Editing a minibinder against the Halococcus potassium transporter TrkA

An arginine on a loop of the target stood out at this site, a positive charge beside a helical surface of leucines, phenylalanines and small residues. The target was the potassium transporter TrkA from Halococcus, possibly just one domain of it, and the binder was a 78-residue miniprotein. Structures and binding changes alike came from computation, with a score for the predicted interface standing in for lab measurements.

Target sequence: MVAVVVVVDRGGPIGGALASRIVDDTGQVIFLDGNEHAVERASDAGVDARTVDSSRAGVFDGDGIERADLGLVVSPEDGHNLLVGQFLRLRGVERVVGLVNDPANLDAFAGAGIEPVCATSTLTGVLDARRREPRVGVRSGTTETTVEPHETDEPSRTDDRERLRSDGGRVRPSG

Starting binder: MSKKKKFSEKEKKKLISNILFVLRSNPIFDFEDIEFLIDLIEEFLGDPEFVKRLVKKIDFDDQEEDIEKIIEVLEEYL

This is the structural model for those sequences.
């Protein structure tokens, strides 16, 4: 189990949200961002969030950083993620995972010893899968066969009674 | 004051080679990244004269020009 996680963002939407998930699960995360509003939102959610100057490597020398077992560099800027990730490894962070927004940069991250997560490939894959399927898991013998309509009180979900709808109006001669 | 972590010459050259690869392949760095990069190089190499020479070539006026100058200086290290 990773004991301490450092999450680094530069004003993007992912860092604070990710840190909030981690703190809810393990309670041991430090979130670093130069954007005061992002830091404030994460602090309000119970995260140990700290404002840093994103242009200076030395400000990442906070006491908790050298004890982190995992670094997550997840800003929208691949250059920032690469440089911060390399810095974290220099400081002794054993494992660093970097968000890669442009697939062209994947090799640079791997070459630097930073595990890449390609945002573009991941999201396009998921979106394309959703386009291809009427509903996730809707097929014979899939997880969708046990849909639990009772689990939510969301009235807006009533329009999702689509599994009751029949597309039988598209009757074709093949049988 | 010496840093607790020292890097071998092989490790230093590997880091510099990775940086050069990125700089040549994709100009993804803005001025904030260039400042961070200088700090990273200083920390990793521990060679203040090399860093001084690098900094003297960068004027923070044109990102592409600064990147080209950084590449030239880093290539000398290899």
């Amino acid at each position: 189990m990773v004991a301490v996680v450092v999450v680094v963002d530069r004003g993007g939407p992912i860092g604070g949200a990710l840190a909030s998930r981690i703190v809810d699960d393990t309670g041991q995360v430090i979130f670093l961002d130069g954007n005061e509003h992002a830091v404030e939102r994460a602090s309000d959610a119970g995260v140990d969030a700290r404002t840093v100057d994103s242009s200076r490597a030395g400000v990442f020398d906070g006491d908790g950083i050298e004890r982190a077992d995992l670094g997550l560099v997840v800003s929208p800027e691949d250059g920032h993620n690469l440089l911060v990730g390399q810095f974290l490894r220099l400081r002794g962070v054993e494992r660093v995972v970097g968000l890669v927004n442009d697939p062209a940069n994947l090799d640079a991250f791997a070459g630097a010893g930073i595990e890449p997560v390609c945002a573009t490939s991941t999201l396009t894959g998921v979106l394309d899968a959703r386009r291809r399927e009427p509903r996730v898991g809707v097929r014979s013998g899939t997880t969708e066969t046990t849909v639990e309509p009772h689990e939510t009180d969301e009235p807006s979900r009533t329009d999702d009674r689509e599994r009751l709808r029949s597309d039988g109006g598209r009757v074709r001669p093949s049988g | 004051m010496s840093k607790k972590k020292k890097f071998s010459e092989k490790e230093k050259k590997k880091l510099i080679s990775n940086i050069l690869f990125v700089l040549r392949s994709n100009p993804i760095f803005d001025f904030e990244d260039i400042e961070f990069l200088i700090d990273l190089i200083e920390e990793f190499l521990g060679d203040p004269e090399f860093v001084k020479r690098l900094v003297k070539k960068i004027d923070f006026d044109d990102q592409e020009e600064d990147i080209e100058k950084i590449i030239e200086v880093l290539e000398e290290y290899l």

In the starting model, the binder's second helix ran from the target's Arg10 and Ser55 across Leu83 and Phe87 to Arg91. Its first helix and the connecting loop reached the target's Leu82 and Ala108. Each trial was compared with the parent sequence, meaning the best design up to that point.

The first trial put alanine in place of the binder's Ile16, a first-helix residue with no consistent target contact. Predicted affinity was essentially unchanged, and the edit was not kept. Alanine made no lasting contact either, so the interface probably had little use for this side chain.

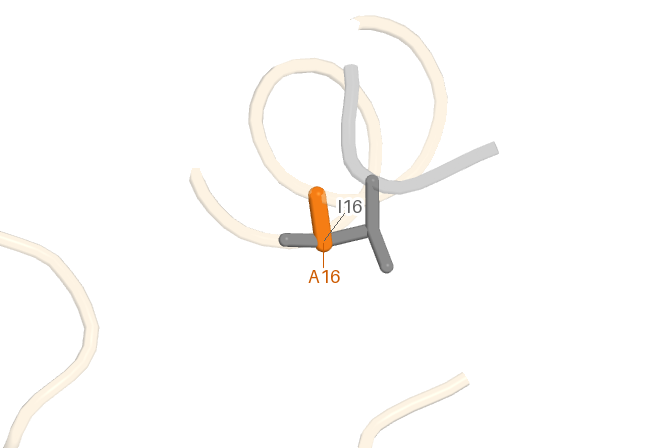
Alanine in place of Ile16, with the old side chain gray and the new one orange; target residues are blue in close-ups, but none is near enough to appear here. Throughout, dashed lines are the polar contacts of just the one model drawn; only those that persist from model to model count as bonds in the text.

Trial 2 put tyrosine in place of Phe36 in the second helix. The phenylalanine sat among the target's Ser55, Arg56, Ala57, Phe60, Leu83, Val84 and Phe87, with a hydrogen bond between its backbone and that of Ser55. Predicted affinity was far lower, and the edit was dropped. The variant could not be placed reliably on the target. Tyrosine adds only a hydroxyl, but a snug, largely nonpolar pocket may offer that group neither room nor a partner.

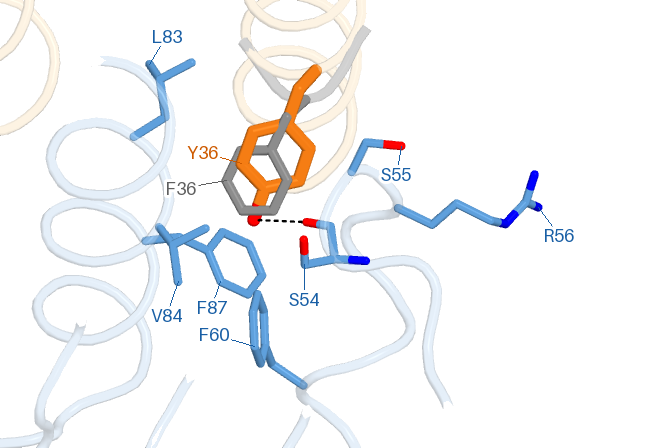
Tyrosine in place of Phe36, with the target's Ser54, Ser55, Arg56, Phe60, Leu83, Val84 and Phe87.

Next came glycine in place of Asp39, one turn further along. The aspartate lay against the target's Arg56 and Ala57, forming a salt bridge with the former and a hydrogen bond to the backbone of the latter. The edit was predicted to diminish binding and was discarded. Glycine held no contact, and the binder shifted, with its Phe36 losing the target's Ser55 and Leu83 and meeting Ser54. The aspartate had probably helped hold the helix in position, and glycine also tends to weaken helices.

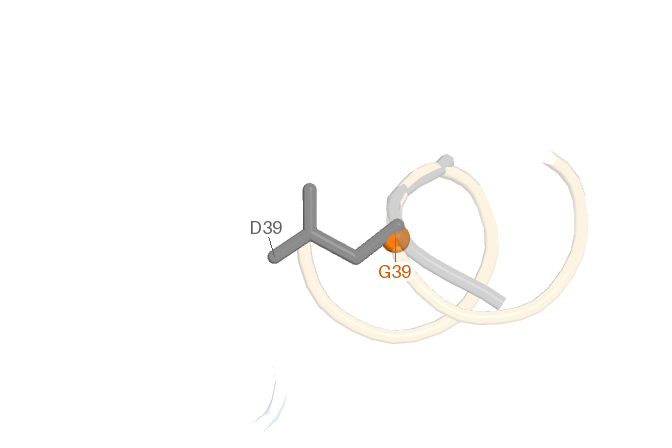
Glycine in place of Asp39, with the old binder laid onto the new pose and no target residue close enough to draw.

Trial 4 combined asparagine in place of Asp33 with glutamine in place of Phe44, both in the second helix. Asp33 had a salt bridge to the target's Arg10 and touched Leu83, while Phe44 rested on the target's Leu90. The pair was inferior by the score, so the parent sequence stayed. Asn33 hydrogen-bonded to Arg10 and touched the target's His80, and Gln44 lay against Phe87. The binder's Asn26 reached the target's Asn105, but its Glu43 lost a salt bridge to Arg91. Giving up either the charge or the aromatic ring could have been responsible, and this trial could not separate them.

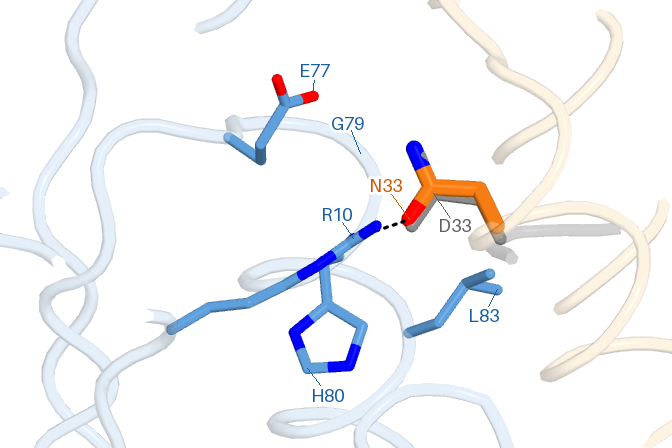
Asparagine in place of Asp33, with the target's Arg10, Glu77, Gly79, His80 and Leu83.

Trial 5 tested glutamate in place of Asp39, the binder's link to the target's Arg56 and Ala57. Predicted affinity decreased, and aspartate was retained. Glutamate found no stable partner and the binder moved, breaking the salt bridge from its Glu32 to Arg10 and the backbone bond from its Phe36 to Ser55. Negative charge alone was evidently insufficient. Taken with the glycine result, this suggested that aspartate had just the reach to engage both the arginine and the adjacent backbone.

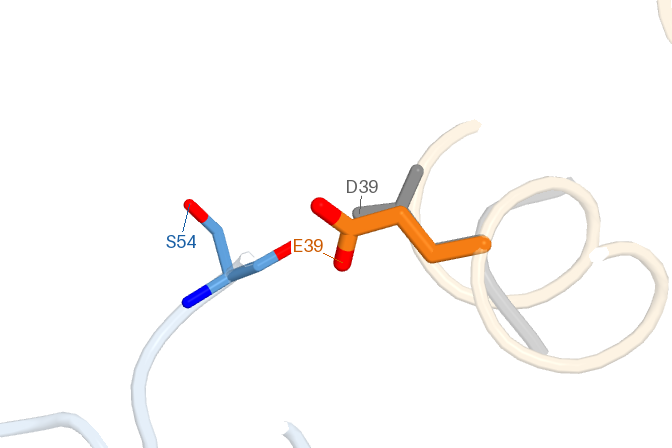
Glutamate in place of Asp39, with the old binder laid onto the new pose and the target's Ser54 drawn.

In trial 6 the edit was isoleucine in place of Leu15, which sat in the first helix without a regular target contact. Predicted affinity was higher, and this variant became the parent sequence. Ile15 settled against the target's Leu90, and the binder's Asn18 gained a hydrogen bond with the target's Gln86 involving backbone atoms. Isoleucine branches closer to the main chain than leucine, which may have brought its nonpolar bulk within reach of Leu90.

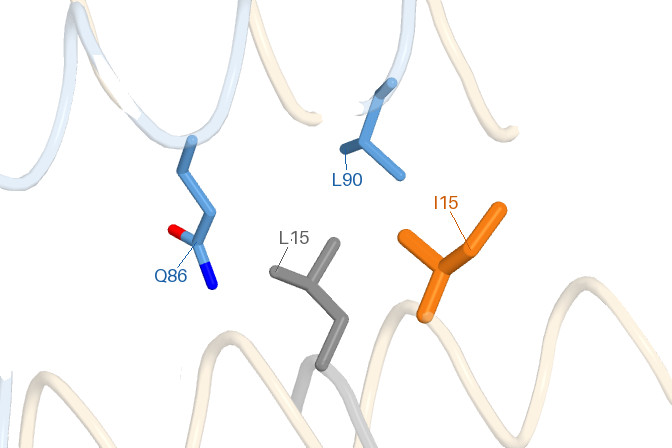
Isoleucine in place of Leu15, with the target's Gln86 and Leu90.

Trial 7 put asparagine in place of Ile15, the residue now touching the target's Leu90. This lowered predicted affinity, so isoleucine stayed. Asn15 only grazed Leu90, the bond between the binder's Asn18 and Gln86 disappeared, and the binder's Glu43 no longer rested against Arg91. A polar amide is a poor partner for leucine. Since Leu15 had also done less well than isoleucine, both shape and hydrophobicity seemed to matter.

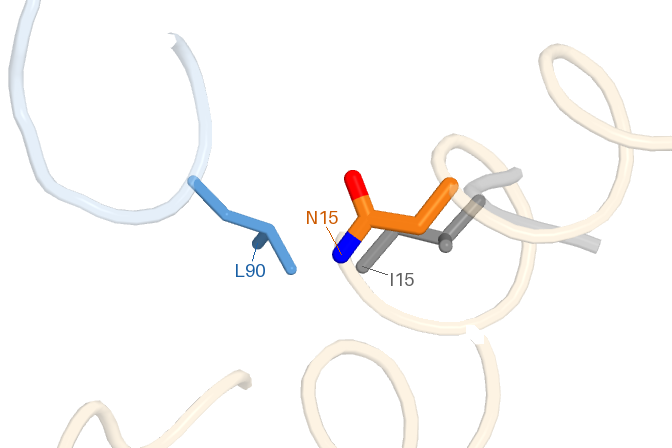
Asparagine in place of Ile15, beside the target's Leu90.

Glutamine in place of Phe21 followed. In the parent sequence, this first-helix ring covered the target's Asp107, Ala108 and Gly111. Predicted affinity decreased sharply, and the edit was rejected. Gln21 kept just a faint contact with Gly111, and the binder's Phe36 and Glu43 lost packing against Phe87 and Arg91, respectively. Alanine and glycine leave a shallow surface on a helix, which a flat ring probably covered much better than a flexible polar chain.

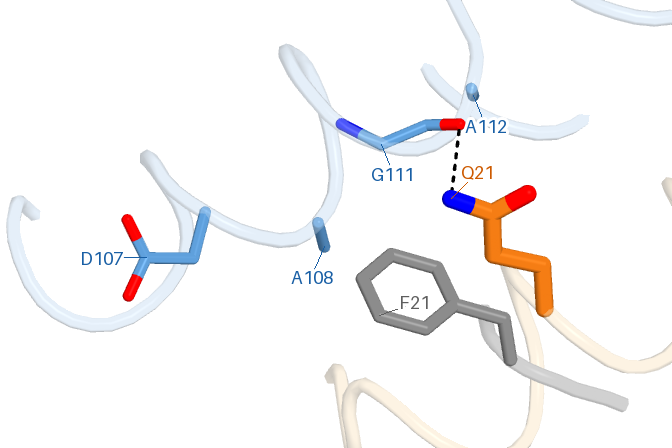
Glutamine in place of Phe21, with the target's Asp107, Ala108, Gly111 and Ala112.

Trial 9 paired serine in place of Asn18 with arginine in place of Leu37. Asn18 had the hydrogen bond with the target's Gln86, and Leu37 leaned on the target's Leu83 from the second helix. The variant was far inferior by the score, and neither edit went forward. No dependable binding arrangement emerged. A long, charged side chain forced against Leu83 was a plausible cause, but the serine could also have contributed, and neither was tested alone.

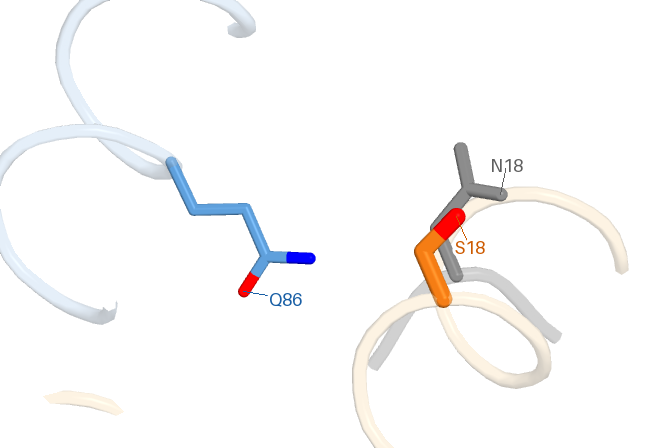
Serine in place of Asn18, with the variant laid onto the earlier design's pose and the target's Gln86 drawn.

Trial 10 put tryptophan in place of Phe36, in the pocket bounded by the target's Ser55 loop, Phe60, Leu83, Val84 and Phe87. It was predicted to diminish binding greatly, and phenylalanine remained. As with tyrosine, the model gave no trustworthy placement. Both replacements are larger than phenylalanine and carry a polar group, so the pocket probably had little tolerance for extra bulk, polarity or both.

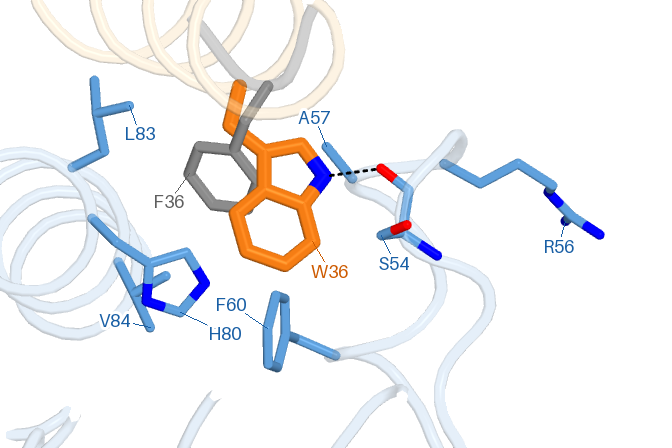
Tryptophan in place of Phe36, with the target's Ser54, Arg56, Ala57, Phe60, His80, Leu83 and Val84.

Trial 11 tried methionine in place of Leu40, a second-helix residue in contact with the target's Phe87. Predicted affinity was much higher, and the edit joined Ile15 in the parent sequence. Met40 reached the target's Gln86 as well as Phe87, while the binder's Val22 gained contact with Gln86 and its Asp33 with Leu83. Methionine is longer and more flexible than leucine, and its sulfur sits well against aromatic rings. It may have filled the space more comfortably and let both helices seat closer.

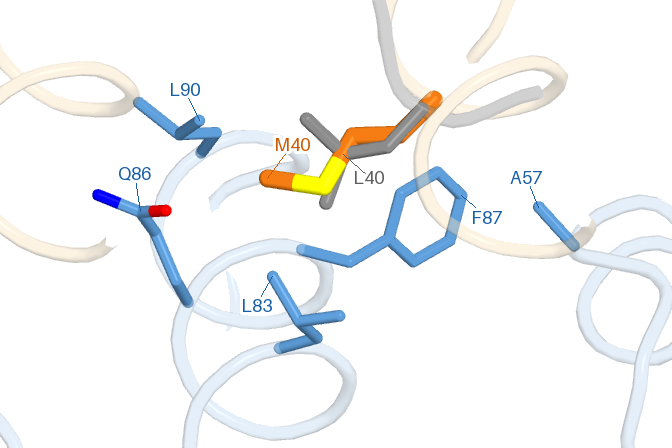
Methionine in place of Leu40, with the target's Ala57, Leu83, Gln86, Phe87 and Leu90.

Two loop edits made up trial 12, tyrosine in place of Phe7 and valine in place of Pro27. Phe7 had no persistent target contact, and Pro27, between the helices, touched the target's Leu82. Together they were predicted to boost binding, and both were carried forward. Tyr7 brushed the target's Leu90, while Val27 kept Leu82 and added Asn105. Replacing proline may have let the loop fit the surface better, although the gain could not be assigned to either edit alone.

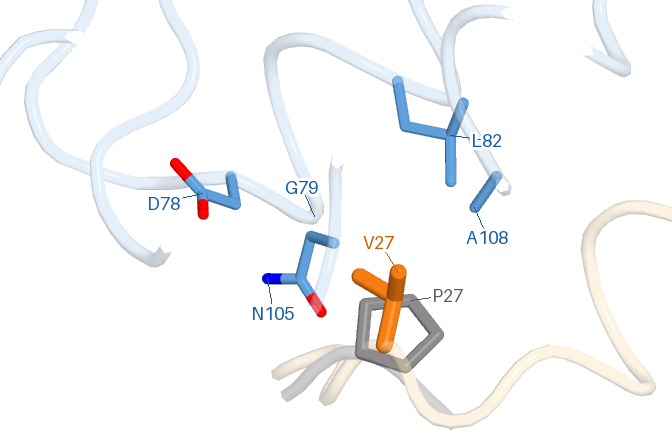
Valine in place of Pro27, with the target's Asp78, Gly79, Leu82, Asn105 and Ala108.

Trial 13 put leucine in place of Glu35, which touched the target's Ser55 from the second helix. The variant was about level by the score and was not adopted. Leucine touched the same serine, suggesting that this contact needed no negative charge and gained little from a more nonpolar side chain.

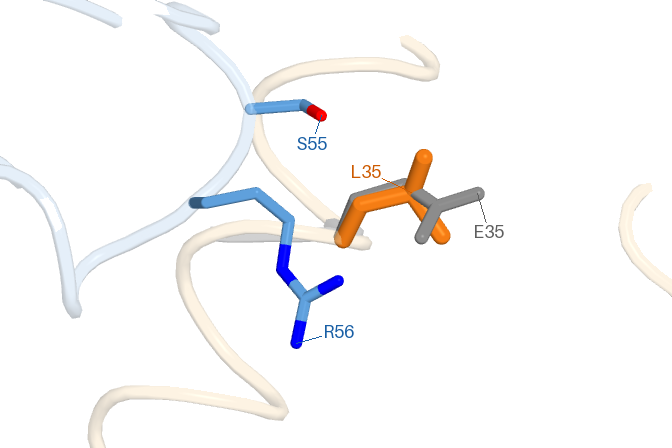
Leucine in place of Glu35, with the target's Ser55 and Arg56.

Trial 14 tested asparagine in place of Asp33 by itself. By then the aspartate had its salt bridge to the target's Arg10, a hydrogen bond to the His80 backbone and a contact with Leu83. Predicted affinity hardly moved, and the parent sequence was kept. Asn33 retained only Leu83, so the contacts did not readily explain the result, though the binder's Asp30 and Glu32 may have sufficed for Arg10. This pointed toward glutamine in place of Phe44 as the costly edit in trial 4, with the caveat that the parent sequence had since changed.

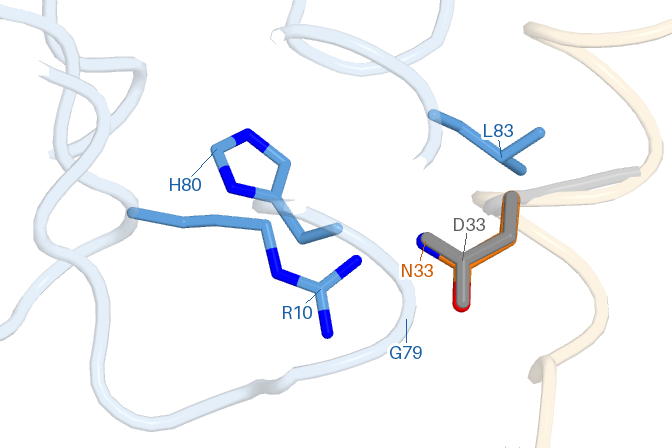
Asparagine in place of Asp33, with the target's Arg10, Gly79, His80 and Leu83.

In trial 15, lysine went in place of Ser2, near the binder's amino terminus, where serine just skimmed the target's Asp61. Predicted affinity stayed much the same, and the edit was left out. Lysine made an equally glancing contact with the target's Glu66. The chain end was probably too mobile for the opposite charges to pair usefully.

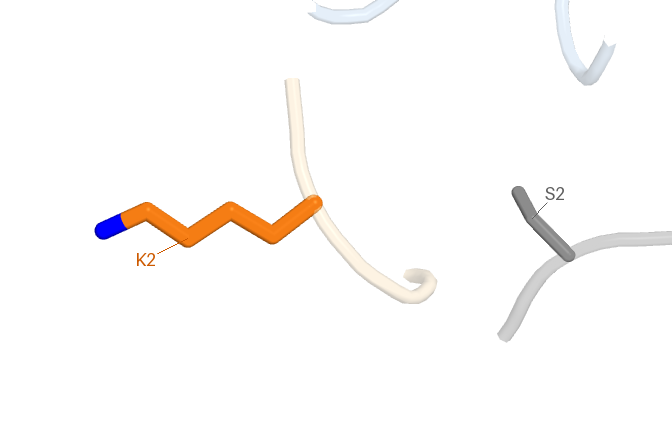
Lysine in place of Ser2, with the old binder laid onto the new pose and no target residue close enough to draw.

Trial 16 put arginine in place of Glu35, the binder residue beside the target's Ser55. No appreciable change in binding was predicted, so glutamate stayed. Arg35 touched Ser55 and also the target's Arg56, despite their like charges. With acidic, nonpolar and basic residues all faring alike, this position probably lay at a water-exposed rim.

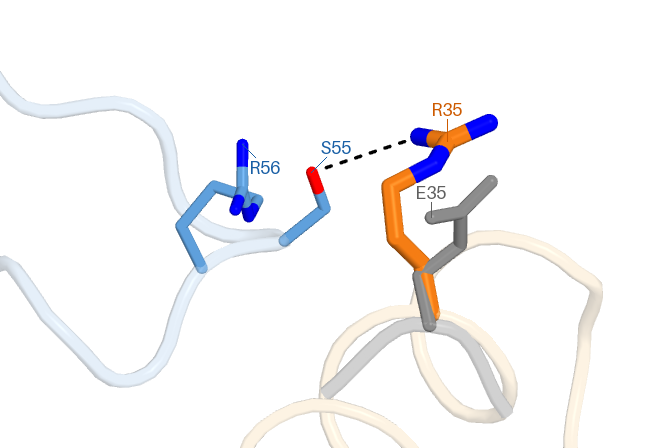
Arginine in place of Glu35, with the target's Ser55 and Arg56.

The best design overall was the one from trial 12, carrying Tyr7, Ile15, Val27 and Met40. It was far superior to the start by the score, and its interface was modelled with confidence.

Final binder: MSKKKKYSEKEKKKIISNILFVLRSNVIFDFEDIEFLIDMIEEFLGDPEFVKRLVKKIDFDDQEEDIEKIIEVLEEYL

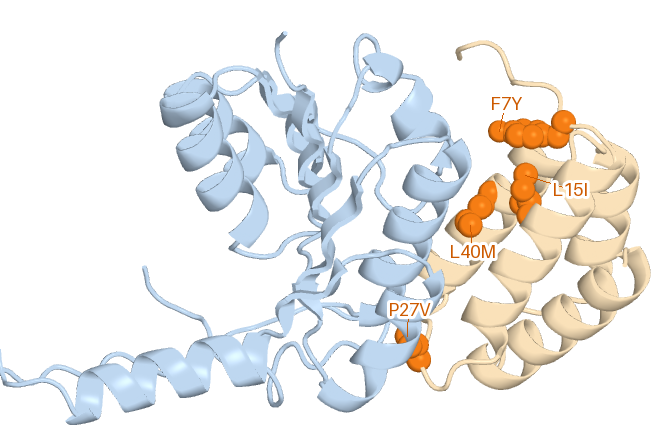
The whole final complex, with the target pale blue, the binder pale orange and the side chains that differ from the start as orange spheres.

For this target, the predictions favored closely fitted nonpolar side chains: phenylalanine at binder position 36 in the pocket by the target's Phe60 and Val84, phenylalanine at 21 over Ala108 and Gly111, methionine at 40 against Gln86 and Phe87, and isoleucine at 15 against Leu90. They also supported keeping the binder's Leu37, Phe44 and Asn18 and adding Tyr7 and Val27, though that evidence came only from paired edits. Among the charged contacts, they specifically favored aspartate at 39 for the target's Arg56 and Ala57. Acidic residues faced the target's Arg10 and Arg91, but the charge at 33 appeared dispensable, and positions 2, 16 and 35 tolerated the changes tried. What the predictions argued against was a larger ring at 36, glycine or a longer acid at 39, and polar amides at 15 and 21.